# Mutating a nanobody against a Chitinophagaceae lipid-binding hydrolase

Target, the lipid-binding hydrolase: MKKLIICITTITLVYLTSCQKKPDVGGTATQKMSNEWWVKLYDPGGTELTDFGHIATYNTSANTNNQIWIDDQGEIWDFKIKVNADPSNLSFSANQAVSVVDQYNIKVTVTDGKIIENGGHSKNGVITDSIYMKIEFEDDPGTVYTIRGHARTRFAEDDYH

Starting nanobody (both chains are numbered sequentially): QVQLQESGGGLVQAGGSLRLSCAASGITISNFFKAWYRQTPGKQRERIAIILPRGFTDYVDSVKGRFTISRDDAKNTMYLQMNSLIPEDTAVYYCNLTRYPNNQVTEFWGRGTQVTVSS

Here is the predicted structure of the unmutated complex.
């Protein structure tokens, strides 16, 4: 039991340390589009389905200037996909991208994906970038949800609980 | 015919606990948004807890830390564990299943179960 707990803690620490702690800052092709975000999921009528959940965007291992990962970390729908990205316009999209979530490889479509510099506010009113997308999931076909929110600050008092 | 049936309501003293169950028939709950709502007289029905198809949960502030929504897909049943009950929790509680096929809402409601918390 303690060995299993230690393994779980080790996996969590590796995940936390590999996510954002010491990337090669300024060395990624899509750095302006890489962040941690607090977002909500909205139904097609614009009604909130969730409070703030945590998602991440980051460069691909190939470090190209035309792709990023979006990873909702299981807090919205449970998806991780590569999307086409345009760093000059801060826009992104995907047409039936296959999620790499283990044993849940649904196709995900992203339209109207954008990051707006200084377009949002944190919990405590700090100006942050905002993120917005329309999104469709293979297991709920024909349904267009909205994910939108703002960048996470590095101050713990700005985090949602 | 789809049917949702709540059970587990009743009268309880403040500080007590209740567990509500919602058994579904005629439909499989696994791919639905699953929610508990409550309604007091003269007020609109309020969503207090939701569980997304993949298991993420969310609560209104007034019940966080006291109430827990859960599901058992094998029993086709969802639950609400209510701890540390206060008189303000007195309401009719409804279970709800919701999906949005083709951007249209499809939802099913239970008949409701009364919870009364005495001081």
């Amino acid at each position: 039991m303690k060995k299993l707990i230690i393994c779980i803690t080790t996996i969590t620490l590796v995940y936390l340390t590999s996510c954002q702690k010491k990337p090669d800052v300024g060395g990624t092709a899509t750095q302006k589009m890489s962040n941690e975000w607090w977002v909500k999921l909205y139904d097609p009528g614009g009604t909130e389905l969730t409070d703030f959940g945590h998602i991440a965007t980051y460069n691909t291992s190939a470090n190209t200037n035309n792709q990023i990962w979006i990873d909702d970390q299981g807090e919205i729908w449970d998806f991780k996909i590569k999307v086409n990205a345009d760093p000059s316009n801060l826009s992104f999209s995907a047409n039936q991208a296959v999620s790499v979530v283990d044993q849940y490889n649904i196709k995900v479509t992203v339209t109207d994906g954008k990051i707006i510099e200084n377009g949002g506010h944190s919990k405590n009113g700090v100006i942050t970038d905002s993120i917005y997308m329309k999104i469709e999931f293979e297991d709920d076909p024909g349904t267009v949800y909205t994910i939108r929110g703002h960048a996470r600050t590095r101050f713990a008092e700005d985090d949602y609980h | 015919q789809v049917q949702l049936q709540e059970s587990g309501g009743g009268l309880v003293q403040a500080g007590g606990s209740l567990r509500l169950s919602c058994a579904a028939s005629g439909i499989t709950i696994s791919n639905f948004f699953k929610a508990w709502y409550r309604q007091t007289p003269g007020k609109q029905r309020e969503r207090i807890a939701i569980i997304l198809p993949r298991g993420f949960t969310d609560y209104v502030d007034s019940v966080k830390g006291r109430f827990t929504i859960s599901r058992d897909d094998a029993k086709n049943t969802m639950y609400l564990q209510m701890n540390s009950l206060i008189p303000e929790d007195t309401a009719v509680y409804y279970c709800n299943l919701t999906r949005y096929p083709n951007n249209q809402v499809t939802e099913f409601w239970g008949r409701g179960t009364q919870v009364t918390v005495s001081s």

The structures and binding effects described here, however plausible, are computed rather than measured.

## R54K and F56W

Do R54K and F56W leave predicted binding unchanged? No, it drops sharply. In the binder's CDR2, R54 forms a salt bridge with target D78 and rests against Y104, while F56 lies against target T50 and E75. Lysine keeps the charge but loses arginine's flat tip, and tryptophan adds bulk. The variant has no reliable pose, and either mutation could be responsible. The starting design remains the parent.

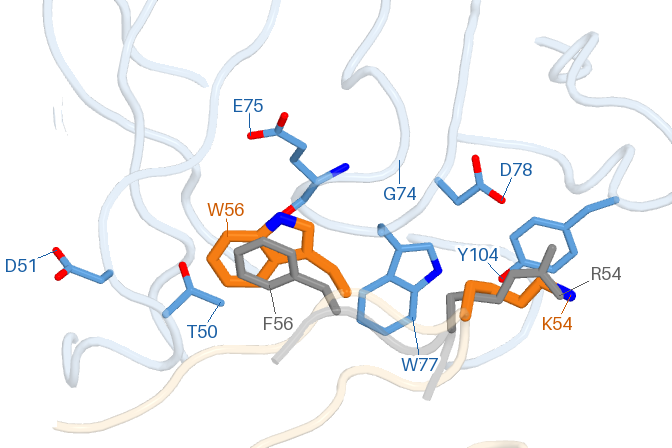
R54K and F56W near target T50, E75, D78 and Y104, with old side chains gray, new ones orange and target residues blue. The close-ups each come from a single predicted structure, whose polar contacts are dashed; a bond that most other predictions lack is treated as absent in the text.

## F33R and F56Y

Is the F33R, F56Y variant expected to gain or lose affinity? It is predicted to lose a great deal, and it cannot be placed with confidence. Binder F33, in CDR1, sits against target L41, L49, W77 and Y145. A charge probably suits this hydrophobic patch poorly, though F56Y's effect cannot be separated out.

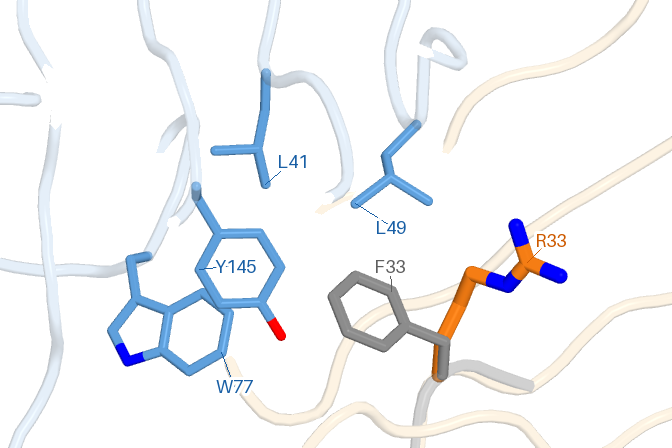
F33R, laid onto the parent's pose, near target L41, L49, W77 and Y145.

## Y100K

Would Y100K strengthen the predicted grip? No, it weakens it severely. In CDR3, Y100 hydrogen-bonds to target D43, packs against D43, P44, L49 and Y145, and bonds through its backbone to T143. Lysine might seem a natural partner for D43, yet no convincing pose emerges. A flexible, charged chain apparently cannot replace the ring and its hydroxyl.

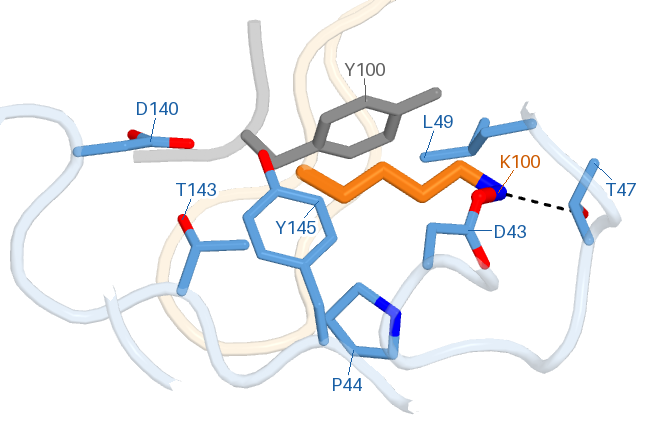
Y100K among target D43, P44, L49 and Y145.

## R54Y and Y100L

Is the R54Y, Y100L variant predicted to be the better binder? No, it is predicted to be far worse, with no dependable pose. Tyrosine cannot make the salt bridge to target D78, and leucine cannot hydrogen-bond to target D43. Either loss might matter.

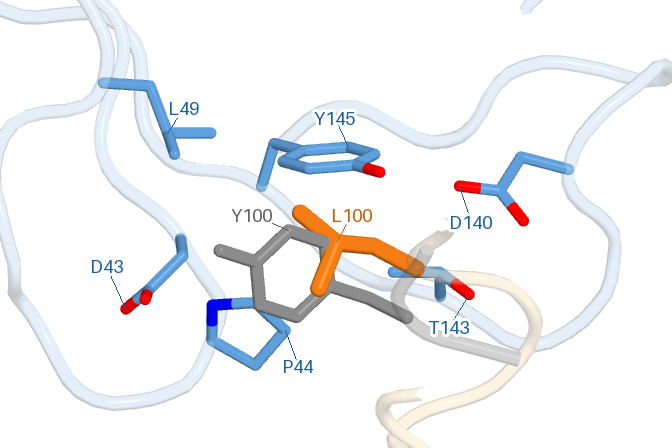
Y100L, laid onto the parent's pose, near target D43, P44 and L49.

## R99N and N103M

Can you tell whether R99N and N103M damage the interface? Yes, predicted binding suffers badly, and the pose becomes uncertain. In the parent's CDR3, R99 pairs with target D140, while N103 touches target P44 and bonds to the backbone of G142 and V144. Together, the mutations remove a positive charge and a polar side chain that plausibly hold this loop in place.

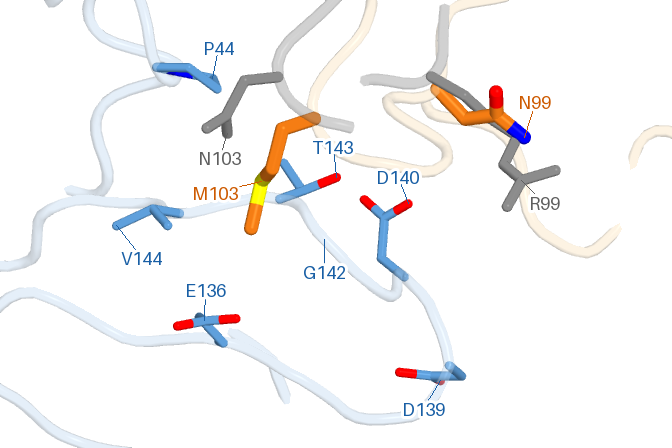
R99N and N103M, laid onto the parent's pose, near target P44, D140, G142 and V144.

## F33L and R54Y

Does predicted binding hold with F33L and R54Y? No, it falls steeply, leaving no trustworthy pose. Leucine offers the target's hydrophobic patch less surface than F33 does, and tyrosine again gives up the charge facing target D78. Their effects cannot be told apart.

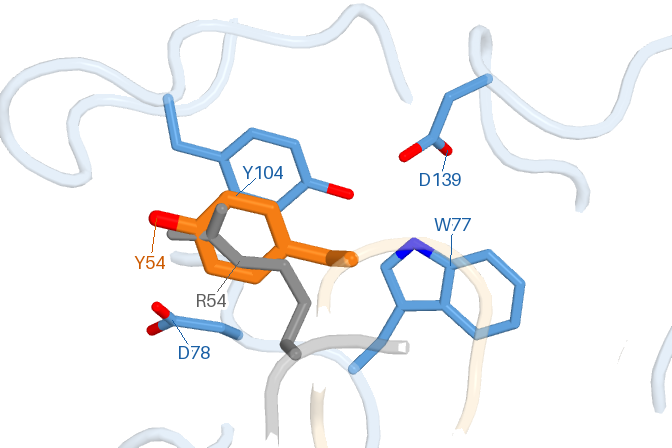
R54Y near target W77, D78 and Y104.

## L52Y and Y100F

Should we expect more or less affinity from L52Y and Y100F? Much less, and the model settles on no clear pose. Phenylalanine keeps the ring at binder position 100 but lacks the hydroxyl for target D43. Tyrosine also enlarges CDR2's L52, which rests on target T50, so this step does not prove the hydroxyl essential.

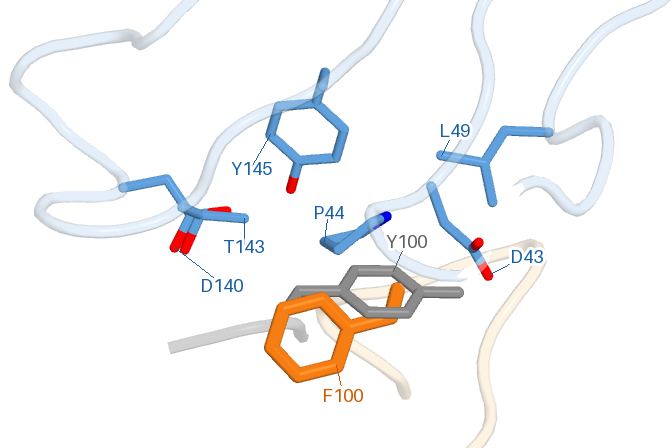
Y100F, laid onto the parent's pose, near target D43, P44 and Y145.

## D58H and N102Y

Would D58H and N102Y tighten the modelled grip? Yes, they strengthen it, and this variant becomes the parent. CDR2's D58 bonds to the backbone of target D51 but puts two negative charges close together. Histidine keeps that bond, presumably relieves the repulsion, and adds packing on target T50 and a bond to E75's backbone.

In CDR3, N102 only grazes the target, whereas Y102 lies against target P141 and G142 and bonds through its backbone to T143. Either mutation could contribute.

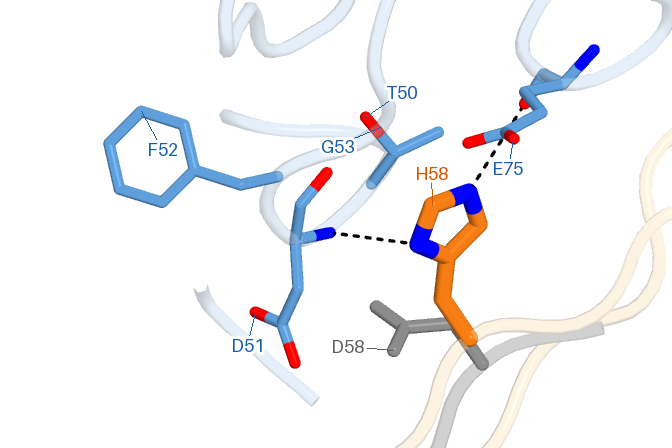
D58H near target T50, D51 and E75.

## F33I and Y59H

Do F33I and Y59H make a better predicted binder? No, a far worse one. Isoleucine keeps contact with target L49 and Y145 but loses L41 and W77. Binder R47 and L52 lose contacts too. CDR2's Y59 only brushes target D51, and histidine makes no lasting contact, so the missing ring at 33 is the likelier cause.

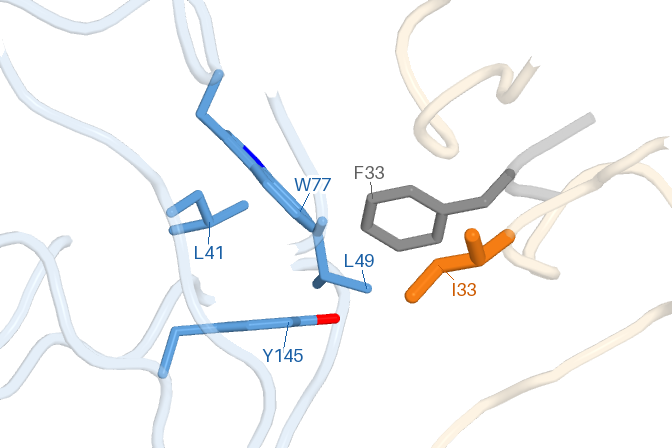
F33I near target L41, L49, W77 and Y145.

## F56Y and P101L

Do F56Y and P101L harm the interface? No, they are predicted to benefit binding, and both pass into the new parent. Y56 adds a hydrogen bond to target E75 and packing on G74. In CDR3, P101 scarcely reaches target T143, but L101 packs against target D140 and P141 and makes a backbone bond to T143. Unlike proline, leucine has a backbone NH to donate, which may help seat the loop. Binder R99, Y100 and N103 also gain contacts.

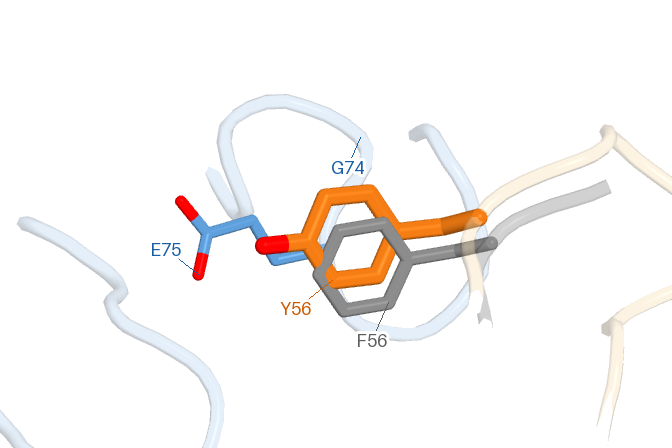
F56Y beside target G74 and E75.

## F33G and L101T

Do F33G and L101T leave modelled binding as it is? No, it goes far down, and the binder adopts a different pose. G33 has no steady contact, while T101 leaves target D140 and P141 and merely skims target Q103 and N105. Losing both hydrophobic side chains plausibly unseats the binder.

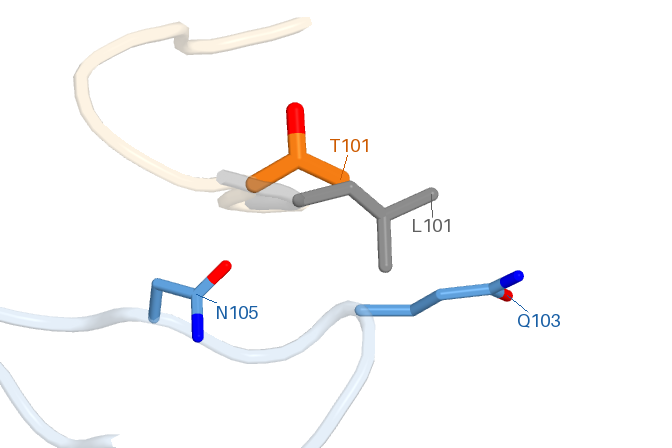
L101T near target Q103 and N105, with the old binder laid onto the new pose.

## L52F

Is L52F expected to gain or lose affinity? It is predicted to lose some. The parent's L52 touches target T50 and I76, while the new ring touches T50, L41 and W77. Binder F33 loses its contact with L41, R54 stops packing on D78, and Y56 trades its E75 bond for one to D78. The larger side chain seems to crowd its neighbors.

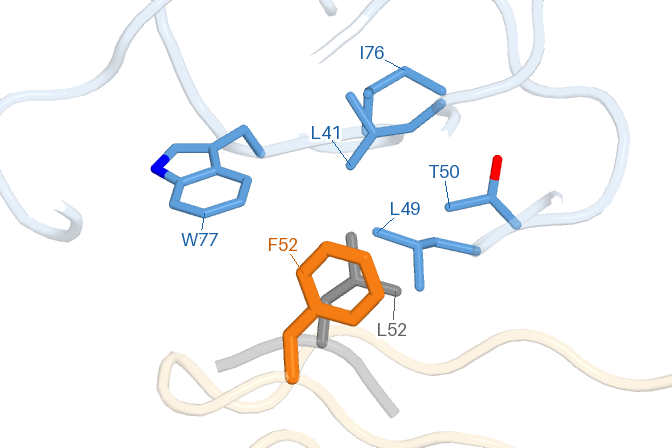
L52F among target L41, T50, I76 and W77.

## R54W and Y100N

Would R54W and Y100N improve the predicted hold on the target? No, they weaken it greatly, and no credible pose remains. Tryptophan has no charge for target D78. Asparagine can hydrogen-bond but is probably too small to cover target P44, L49 and Y145 as Y100 does.

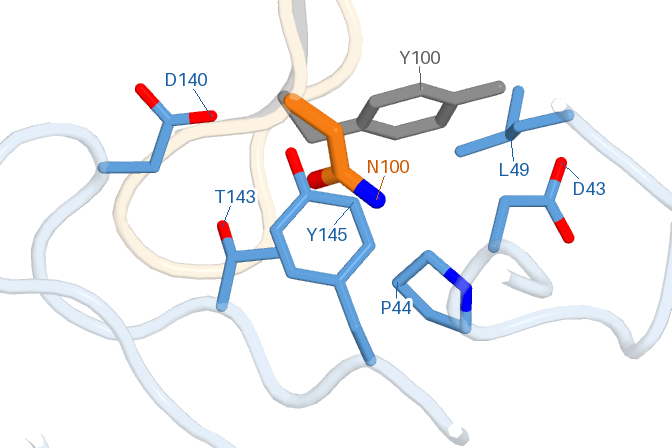
Y100N, laid onto the parent's pose, near target D43, P44, L49 and Y145.

## L101G

Is L101G predicted to bind better? No, far worse, without a reliable pose. Glycine still has a backbone NH, so that alone is evidently not enough. It removes the packing against target D140 and P141 and may leave CDR3 too flexible.

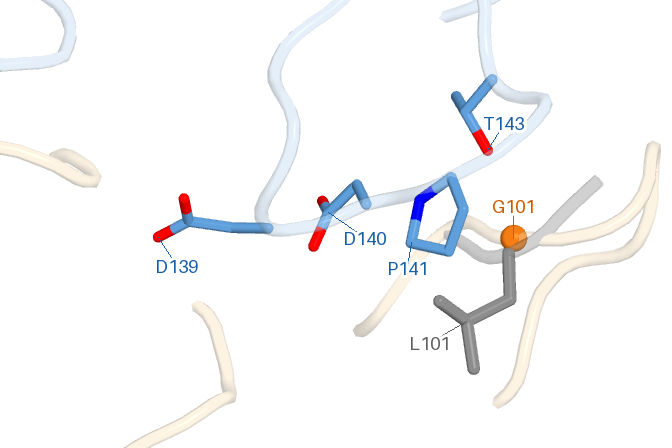
L101G, laid onto the parent's pose, near target D140, P141 and T143.

## Y59L and Y102N

Can you say whether Y59L and Y102N hurt the interface? Predicted binding holds, and the parent is kept. L59, like Y59, only brushes target D51. N102 loses the ring's packing on target P141 and G142 but keeps the backbone bonds to P141 and T143. The ring looks dispensable, which hints that D58H drove the earlier gain.

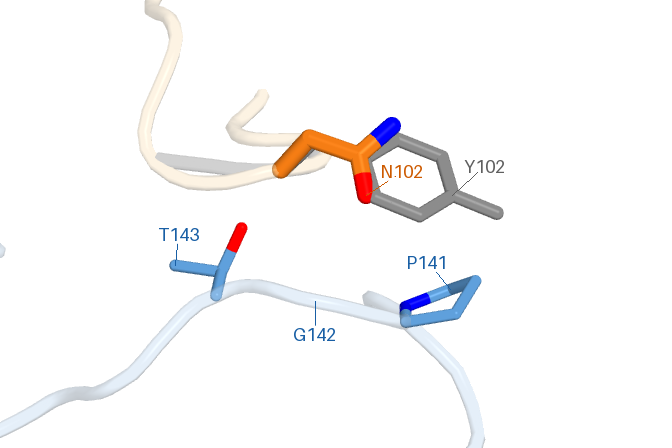
Y102N beside target P141, G142 and T143.

## R54A and Y102I

Is predicted binding unchanged by R54A and Y102I? No, it falls heavily, and the pose is unresolved. Alanine removes the salt bridge to target D78 and most of the surface facing Y104. That is a likely cause, although branched isoleucine could also disturb the backbone bonds at binder position 102.

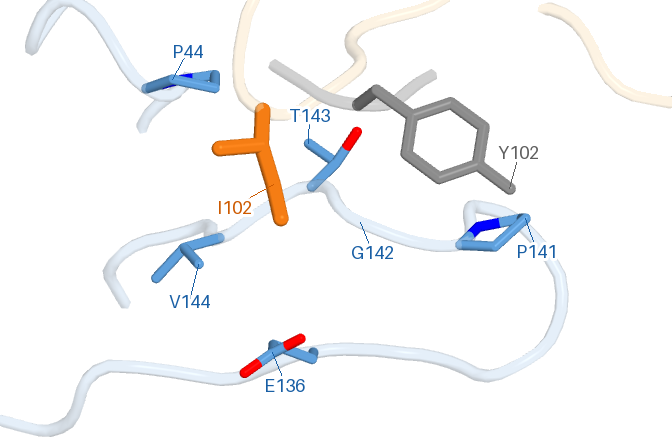
Y102I, laid onto the parent's pose, near target P141, G142 and T143.

## Y56F

Does Y56F raise or lower the predicted affinity? Neither: it is expected to stay about the same, and the parent keeps Y56. Phenylalanine still packs against target G74 and E75, so the lost hydrogen bond to E75 seems to add little. This reversal also points to P101L as the source of the gain it shared with F56Y.

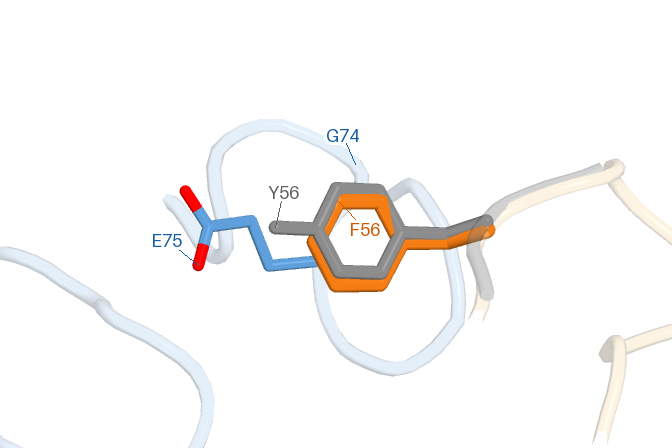
Y56F beside target G74 and E75.

## Y56N

Would Y56N strengthen the predicted grip? Yes, and it is carried forward. Asparagine gives up the ring's contacts and instead hydrogen-bonds to the backbone of target E75 and I76, while binder L52 loses its contact with I76. A short amide apparently suits this stretch of backbone better than either ring does.

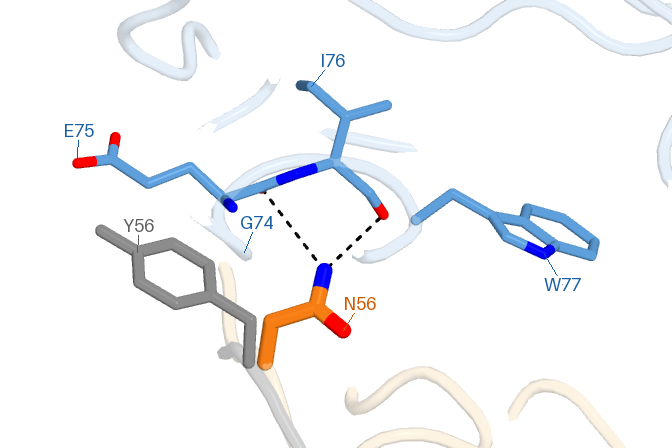
Y56N near target G74, E75 and I76.

## What the predictions favor

The best design carries F56N, D58H, P101L and N102Y. It is predicted to bind far better than the start, with a confidently modelled interface.

Final sequence: QVQLQESGGGLVQAGGSLRLSCAASGITISNFFKAWYRQTPGKQRERIAIILPRGNTHYVDSVKGRFTISRDDAKNTMYLQMNSLIPEDTAVYYCNLTRYLYNQVTEFWGRGTQVTVSS

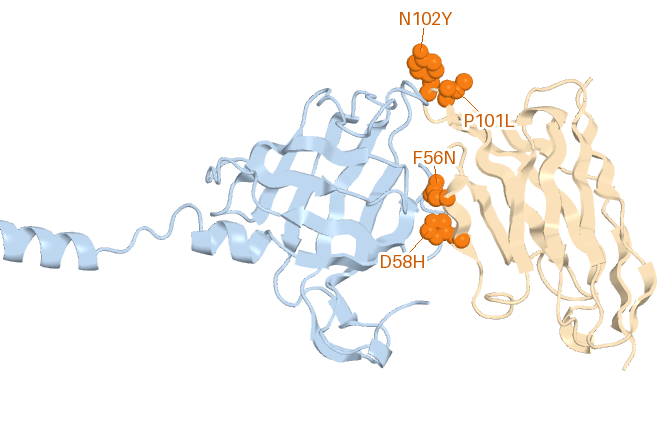
The final complex, with the target pale blue, the binder pale orange and side chains that differ from the start as orange spheres.

The predictions favor aromatic cover for the target's hydrophobic patch: binder F33 against L49, W77 and Y145, and binder Y100 against P44, L49 and Y145, with a hydrogen bond to D43. They also favor arginines at binder 54 and 99, facing target D78 and D140. Of these four positions, only 100 is tested alone.

In CDR2, the target appears to prefer a modest hydrophobic side chain at 52, a short amide at 56, and histidine over an acid at 58. In CDR3, it favors leucine at 101 and backbone bonds along target P141 to V144, with either tyrosine or asparagine at 102. The binder's framework contributes untested contacts, R47 to target E48 and L49, and K64 to target D51 and H161.

The changes to avoid are shrinking or charging the two aromatic anchors, removing the arginines, adding bulk at 52 and stripping the side chain from 101.